A binder at this site on the 2Fe-2S iron-sulfur protein from Burkholderiaceae had to satisfy two kinds of chemistry at once. The target's strands displayed a hydrophobic patch of phenylalanine, valine and alanine, while nearby lay acidic side chains and the polar backbone of a turn. Covering the patch meant displacing water without leaving those polar groups unpaired. Nothing here was measured: the structures were computed, and every effect on binding was judged from how a structure prediction model scored the interface.

The target sequence: MNDAPRTFAMVIEPGGHFVAVRDGVSLLDAALQAGLSLPRSCRNGTCRACMCRLVDGEIAYRMEWPGLTREEKAEGFVLPCVALALSDVTIDQPDARAAEPALRPARSRGF

The starting design, an 84-residue minibinder: SIERLVDEIIRMVLANPSDRSIRRMAAEVAERVMLYYSREEAREVVRVYRRKQRKQSARKRRILRRFHIHFTRGMVETQMRLNQ

This is the structural model for those sequences.
């Protein structure tokens, strides 16, 4: 009965992005697979570039020691690159951006 | 307008805050938003709802949080069906 794949919803505030997070996929990878751009660097939990606040929901980490201090964990900070969802989650990442369809002015924005 | 839509959603949720009503309403609203609104408009619904939820009293915020959870799950599930 519980062999069905679990899929959770992730909401990314304040932009209002919503994405599916499949079982076993990190929050960062789920967002990237949905076409979002989030801050990232190492993708292995050591550099903290992806760090953001977990507003709601529960997560587990792929490893025992993510690169967070005790104070950061207590304040609700998480590393999406190595966090797996245990429930629907909401994170606070103001730098999340949707990949826009290639509209006509992609080059003009790049200047 | 999306502001008016969200105001109406919040009014309806608070008028009937039972778990059964919230789940049913959330699924219906999520499906309509995903079928009839653009992706940008759907994101705006989520943004506006959360902004207005945060301005409510603690009791109302808990009720609206339950709706939000079911609503966003419904949107994700509808999105996955549409991508098939």
């Amino acid at each position: 009965m519980n062999d069905a794949p679990r899929t959770f919803a992730m909401v990314i505030e304040p932009g209002g992005h919503f994405v599916a997070v499949r079982d076993g996929v990190s929050l960062l990878d789920a967002a990237l697979q949905a076409g979002l751009s989030l801050p990232r660097s190492c993708r292995n939990g050591t550099c903290r570039a992806c760090m953001c606040r977990l507003v709601d929901g529960e997560i587990a980490y792929r490893m025992e020691w993510p690169g967070l201090t005790r104070e950061e964990k207590a304040e609700g900070f998480v590393l999406p690159c190595v966090a797996l969802a245990l429930s629907d989650v909401t994170i606070d990442q103001p730098d999340a951006r949707a990949a826009e369809p290639a509209l006509r002015p992609a080059r003009s924005r790049g200047f | 307008s999306i502001e008016r839509l969200v105001d109406e959603i919040i009014r309806m949720v608070l008028a009937n805050p039972s778990d059964r009503s919230i789940r049913r309403m959330a699924a219906e609203v999520a499906e309509r938003v995903m079928l009839y609104y653009s992706r940008e408009e759907a994101r705006e619904v989520v943004r506006v709802y959360r902004r207005k939820q945060r301005k409510q009293s603690a009791r109302k915020r808990r009720i609206l949080r339950r709706f939000h959870i079911h609503f966003t799950r419904g949107m994700v599930e509808t999105q996955m069906r549409l991508n098939q």

The binder met the target mainly through helices 3 and 4. Helix 3 ran along the target from Glu13 through the turn to Phe18, and helix 4 lay across the strands, reaching target Asp56 and Asp88. All mutations were in the binder, and each mutant was made from, and compared with, the best design so far.

## Position 46

The first mutant changed valine 46 to isoleucine in helix 3, where the valine rested against target Gly16. The mutation was predicted to strengthen binding and was carried forward. Ile46 kept that contact and also reached target Phe18, so in this background its extra methyl group probably improved packing beside the ring.

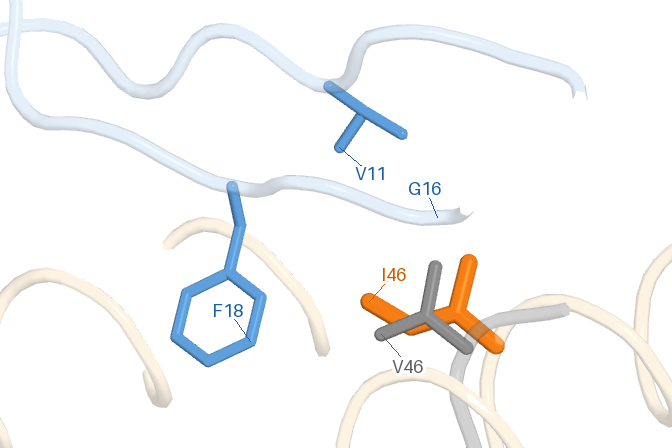
Valine 46 to isoleucine, with the old side chain in gray, the new one in orange, and target Val11, Gly16 and Phe18 in blue. Dashes in these pictures mark polar contacts in a single prediction; a bond that most other predictions lack is treated as absent in the text.

## Position 75

In helix 4, methionine 75 to leucine replaced a side chain that lay against target Phe18. The score was essentially unchanged, and methionine stayed. Leucine touched the same ring, apparently providing an equivalent hydrophobic surface.

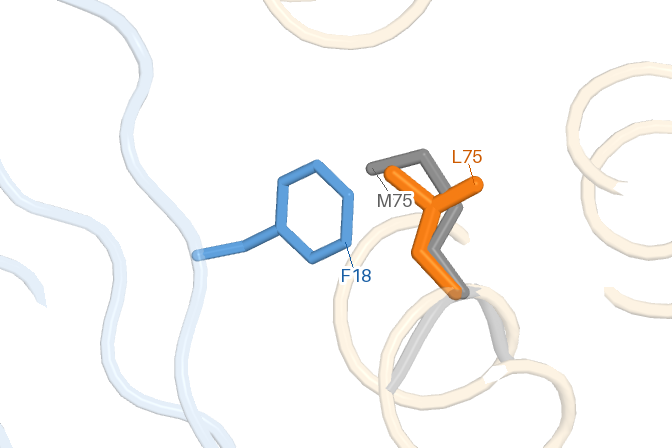
Methionine 75 to leucine, beside target Phe18.

## Position 47

Arginine 47 to glycine removed a helix 3 side chain that leaned on target Pro14 and Gly15 and hydrogen-bonded to the Gly15 backbone. This mutant was far inferior by the score and was dropped. It could not be placed reliably on the target. Loss of the hold on the turn was a likely cause, although glycine may also have loosened the helix.

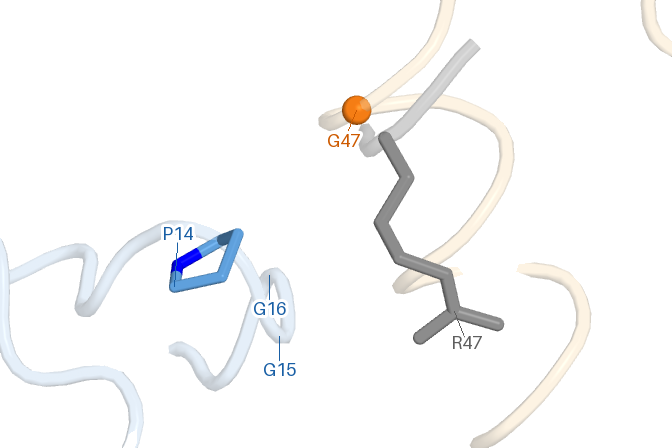
Arginine 47 to glycine, with target Pro14, Gly15 and Gly16.

## Position 73

Binder Arg73, in helix 4, lay against target Asp88 and formed a salt bridge with it. Changing arginine 73 to glycine was predicted to weaken binding greatly, so arginine remained. No dependable bound arrangement emerged, plausibly because the target's carboxylate had lost its positive partner.

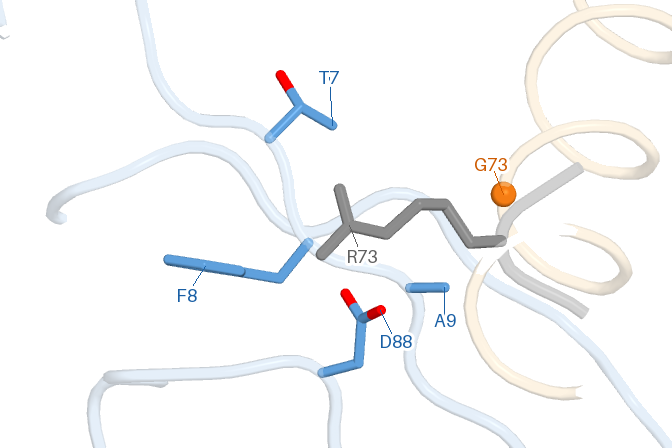
Arginine 73 to glycine, with target Thr7, Phe8, Ala9 and Asp88.

## Position 39

Arginine 39 to leucine altered a helix 3 residue in contact with target Phe18. The mutant was superior by the score and became the best design so far. Leu39 still met the ring, and binder Arg43 gained a hydrogen bond to target His17. A nonpolar side chain probably suited this aromatic patch better than a charged one, and the new bond may have contributed.

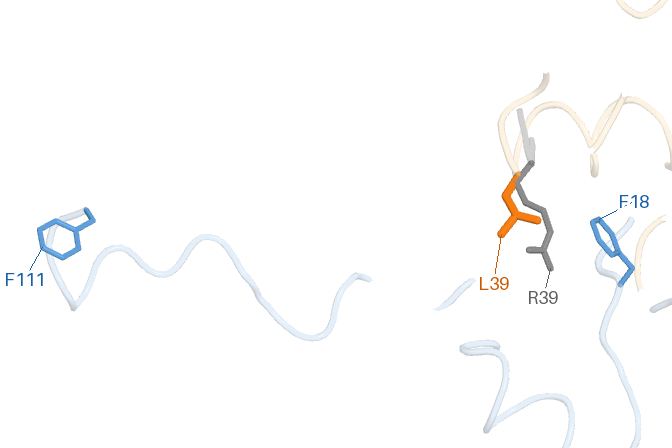
Arginine 39 to leucine, with target Phe18 and Phe111.

## Position 75 alongside Leu39

Methionine 75 to leucine was tried again, now that binder Leu39 shared target Phe18 with the methionine. The swap was predicted to be harmless but brought no advantage, and it was not kept. Leucine again preserved the contact with the ring.

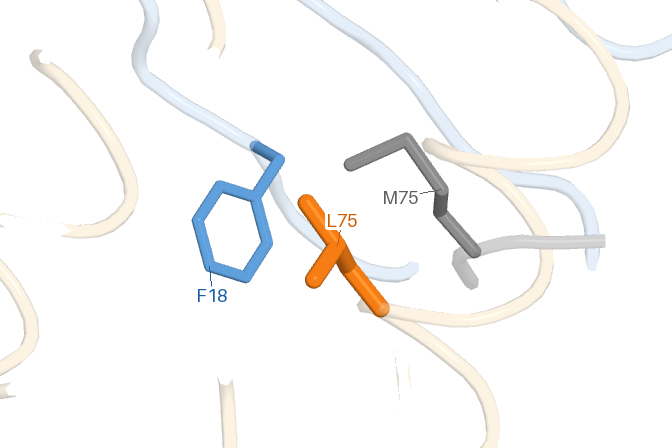
Methionine 75 to leucine, shown against target Phe18.

## Position 50

Arginine 50 to tyrosine replaced a helix 3 residue that was packed against target Glu13 and salt-bridged to it. Weaker binding was predicted, and the mutant was set aside. Tyrosine still touched Glu13 but could not pair with its charge. Binder His68 picked up a hydrogen bond to that glutamate and a contact with target Val11, which apparently did not make up for the salt bridge.

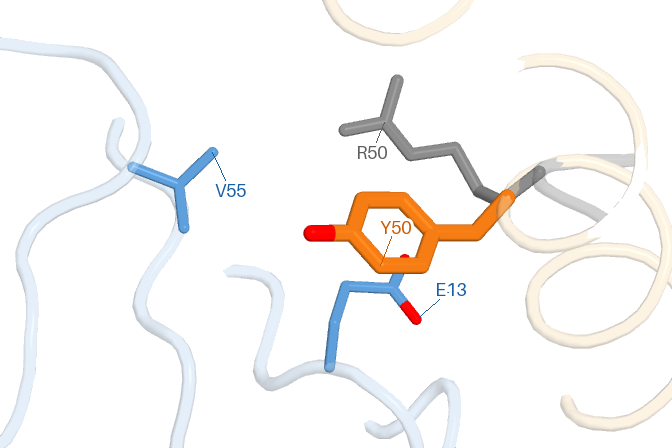
Arginine 50 to tyrosine, with target Glu13 and Val55.

## Position 79

Glutamine 79 to valine changed a helix 4 residue that only grazed target Phe18. The mutation was predicted to be very harmful and was discarded. The binder's placement became uncertain, a larger effect than so faint a contact could explain. Valine's branching next to the backbone may have suited the helix poorly.

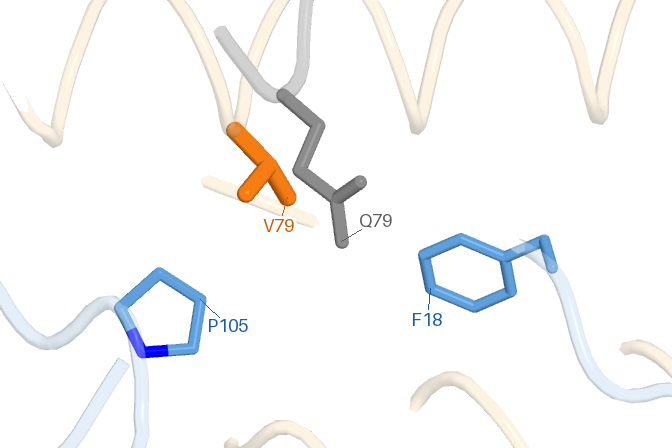
Glutamine 79 to valine, with target Phe18 and Pro105.

## Position 76

Binder Val76, in helix 4, sat among target Ala9, Phe18, Val19 and Ala20. Mutating valine 76 to methionine gave a design that was inferior by the score, so valine stayed. Methionine reached target Thr7 and kept Ala9 and Ala20, but gave up Phe18 and Val19, while binder Met80 lost touch with target Ala20. The longer side chain seemed to fit this spot less snugly.

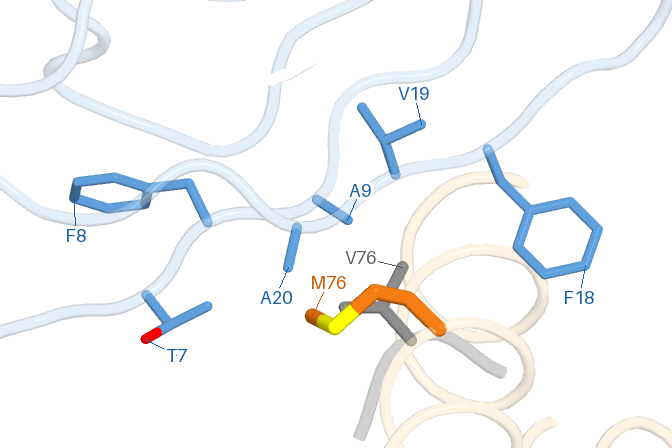
Valine 76 to methionine, among target Thr7, Ala9, Phe18, Val19 and Ala20.

## Position 72

Threonine 72 to glycine removed a helix 4 side chain that pressed against target Val11. This was predicted to be helpful, and the mutation was kept. Gly72 only brushed target Ala9 and Val11, but binder His68 now contacted Val11 and hydrogen-bonded to target Thr90, and binder Arg65 settled against target Asp56. Removing bulk probably let the helix seat more closely on the strands, outweighing glycine's usual cost to a helix.

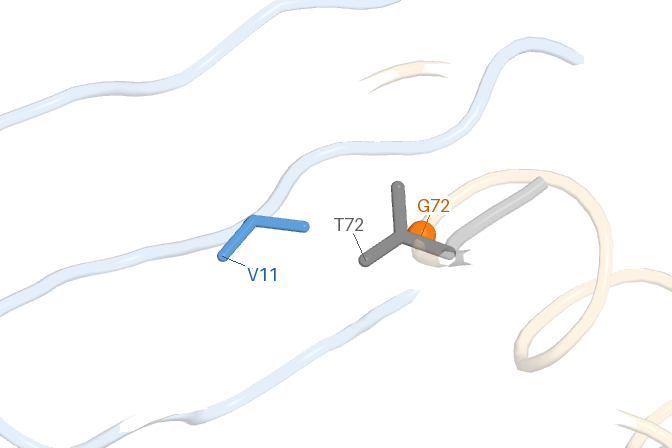
Threonine 72 to glycine, opposite target Val11.

## Position 73 alongside Gly72

Arginine 73 to leucine put a hydrophobic residue in place of the salt-bridge partner of target Asp88. By the score, the mutant was far inferior, and it went no further. No trustworthy complex was modelled. Since leucine favors helices, the missing arginine interactions explained both this and the glycine result better than helix flexibility did.

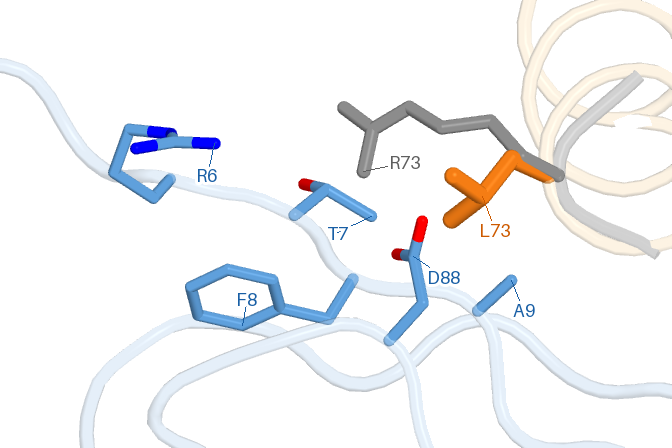
Arginine 73 to leucine, laid onto the earlier design's pose, with target Arg6, Thr7, Phe8, Ala9 and Asp88.

## Isoleucine at position 75

Methionine 75 to isoleucine offered another hydrophobic shape where the methionine touched target Phe18. It was predicted to weaken binding sharply and was rejected. The binder had no well-defined position on the target. Because its isomer leucine had been tolerated, isoleucine's branching at the beta carbon was a likelier problem than its size.

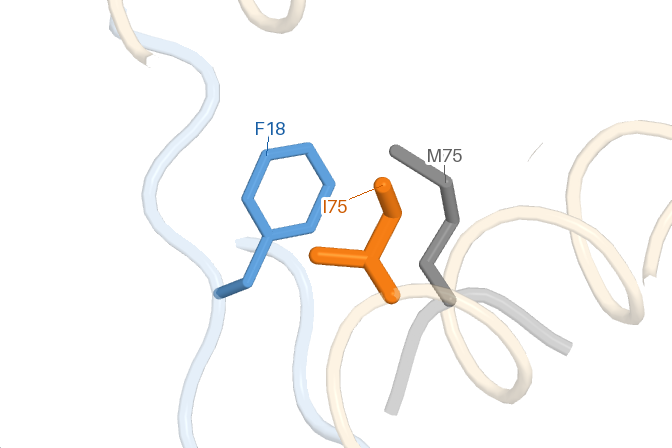
Methionine 75 to isoleucine, next to target Phe18.

## Tyrosine at position 79

By this stage binder Gln79 was packed against target Phe18. Glutamine 79 to tyrosine was predicted to do severe harm, so glutamine was retained. The modelled complex was too uncertain to interpret. With both a small aliphatic residue and a large aromatic one disfavored, the position may have needed glutamine's slim, flexible, polar side chain.

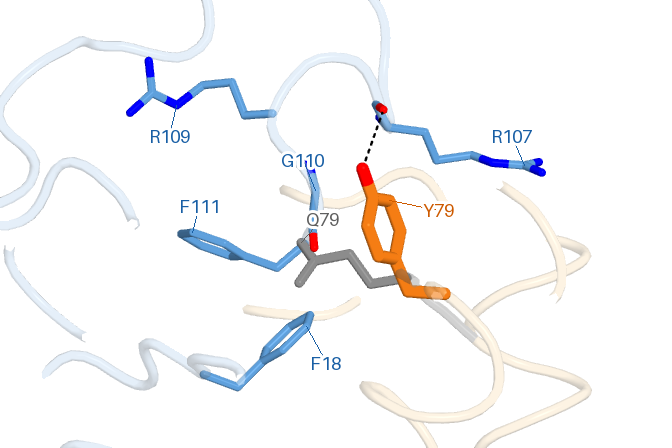
Glutamine 79 to tyrosine, with target Phe18, Arg107, Arg109, Gly110 and Phe111.

## Positions 46 and 75

This mutant combined isoleucine 46 to valine with methionine 75 to leucine. Binder Ile46 had touched target Gly16 and Phe18, and binder Met75 had touched the same ring. Together the mutations were predicted to strengthen binding, and both were carried forward. Val46 retained only Gly16, while Leu75 stayed on Phe18, so the contacts did not explain the gain. Neither mutation was tested alone in this background, and neither could take the credit. The best fit around the ring may have depended on the combination of neighbors, which now included binder Leu39 and Gly72.

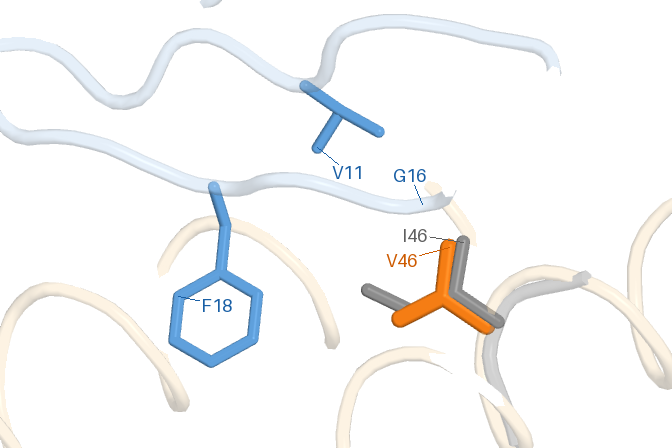
Isoleucine 46 to valine, with target Val11, Gly16 and Phe18.

## Phenylalanine at position 75

Leucine 75 to phenylalanine introduced an aromatic ring where the leucine met target Phe18. The result was far inferior by the score, and leucine stayed. No convincing binding mode was found. The rigid ring was probably too bulky for a space that accepted methionine or leucine.

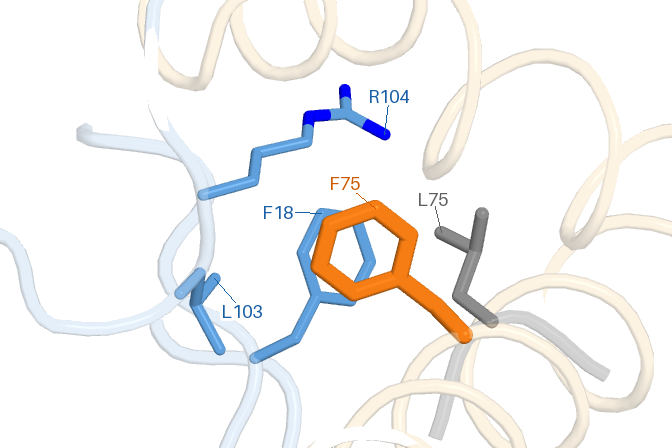
Leucine 75 to phenylalanine, with target Phe18, Leu103 and Arg104.

## Methionine at position 73

Binder Arg73 now hydrogen-bonded to the backbone of target Thr7, besides its packing and salt bridge with target Asp88. Arginine 73 to methionine was predicted to be very harmful and was not adopted. The binder again lacked a reliable placement. Methionine offered a long, flexible chain without the charge or hydrogen-bond donors, which suggested that the guanidinium group was what mattered.

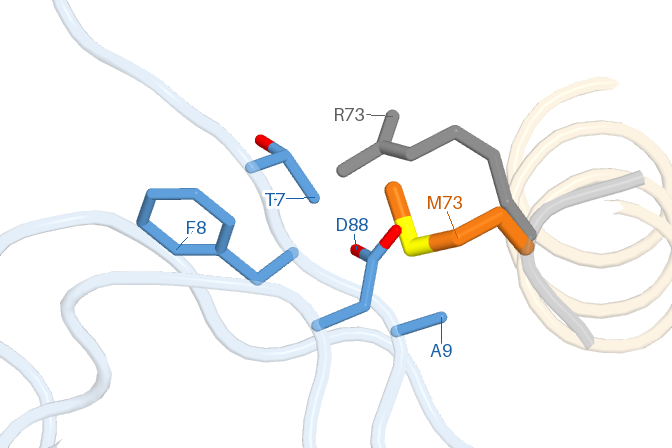
Arginine 73 to methionine, laid onto the earlier design's pose, with target Thr7, Phe8, Ala9 and Asp88.

## Position 69

Isoleucine 69 to asparagine changed a helix 4 residue that rested on target Asp56. The mutation was predicted to weaken binding and was left behind. Asn69 hydrogen-bonded to Asp56, but binder His68 traded its hydrogen bond to target Thr90 for simple contact. The new bond probably did not repay that loss and the loss of isoleucine's packing.

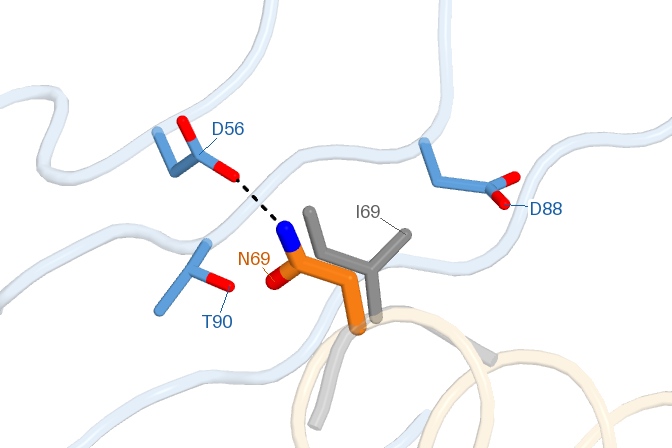
Isoleucine 69 to asparagine, with target Asp56, Asp88 and Thr90.

## Position 68

Histidine 68 to leucine replaced the helix 4 residue that lay on target Val11 and hydrogen-bonded to target Thr90. This mutant was inferior by the score, so histidine stayed. Leucine made no consistent contact with the target. Histidine's flat, polar ring seemed better suited to a spot between a hydrophobic side chain and a hydroxyl group.

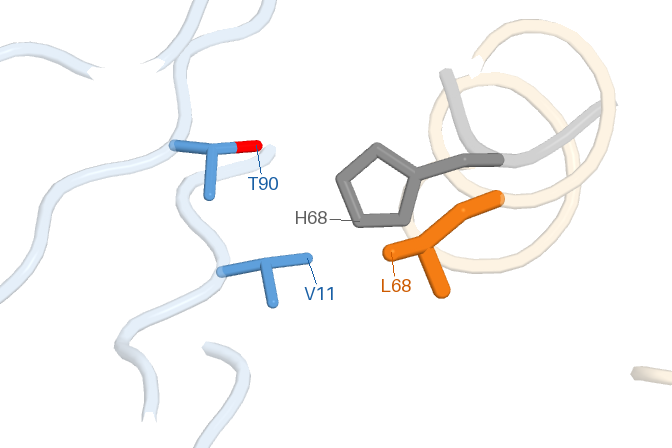
Histidine 68 to leucine, with target Val11 and Thr90.

## The best design and what the predictions favored

The best design overall came from the paired mutations at positions 46 and 75. It was far superior to the start by the score, and its interface was predicted with confidence. With valine restored at position 46, it differed from the start by arginine 39 to leucine, threonine 72 to glycine and methionine 75 to leucine.

Its sequence: SIERLVDEIIRMVLANPSDRSIRRMAAEVAERVMLYYSLEEAREVVRVYRRKQRKQSARKRRILRRFHIHFGRGLVETQMRLNQ

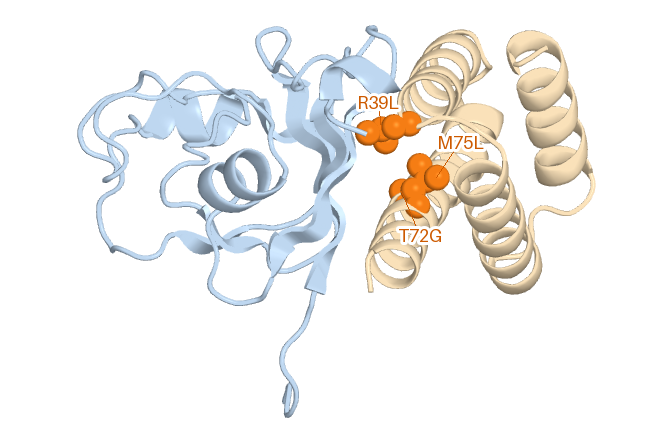
The whole final complex, with the target in pale blue, the binder in pale orange and the side chains that differ from the start as orange spheres.

The predictions favored a closely fitted hydrophobic cluster around target Phe18, made of binder Met34, Leu39, Ala42, Leu75 and Val76, with Val46 alongside on target Gly16. Shape mattered: position 75 accepted leucine or methionine, position 76 preferred valine to methionine, and the choice of valine or isoleucine at 46 appeared to depend on its neighbors. Glycine was preferred to threonine at 72, where helix 4 passed over target Val11.

Around that cluster, the predictions favored specific partners: binder Arg73 for target Asp88 and the Thr7 backbone, binder Arg47 for the backbone of target Gly15, binder Arg50 for target Glu13, and binder His68 for target Val11 and Thr90. At target Asp56, which paired with binder Arg65, packing by binder Ile69 was preferred to an asparagine hydrogen bond. The changes most strongly disfavored were removing arginine at 47 or 73, putting isoleucine or phenylalanine at 75, and replacing Gln79 with valine or tyrosine.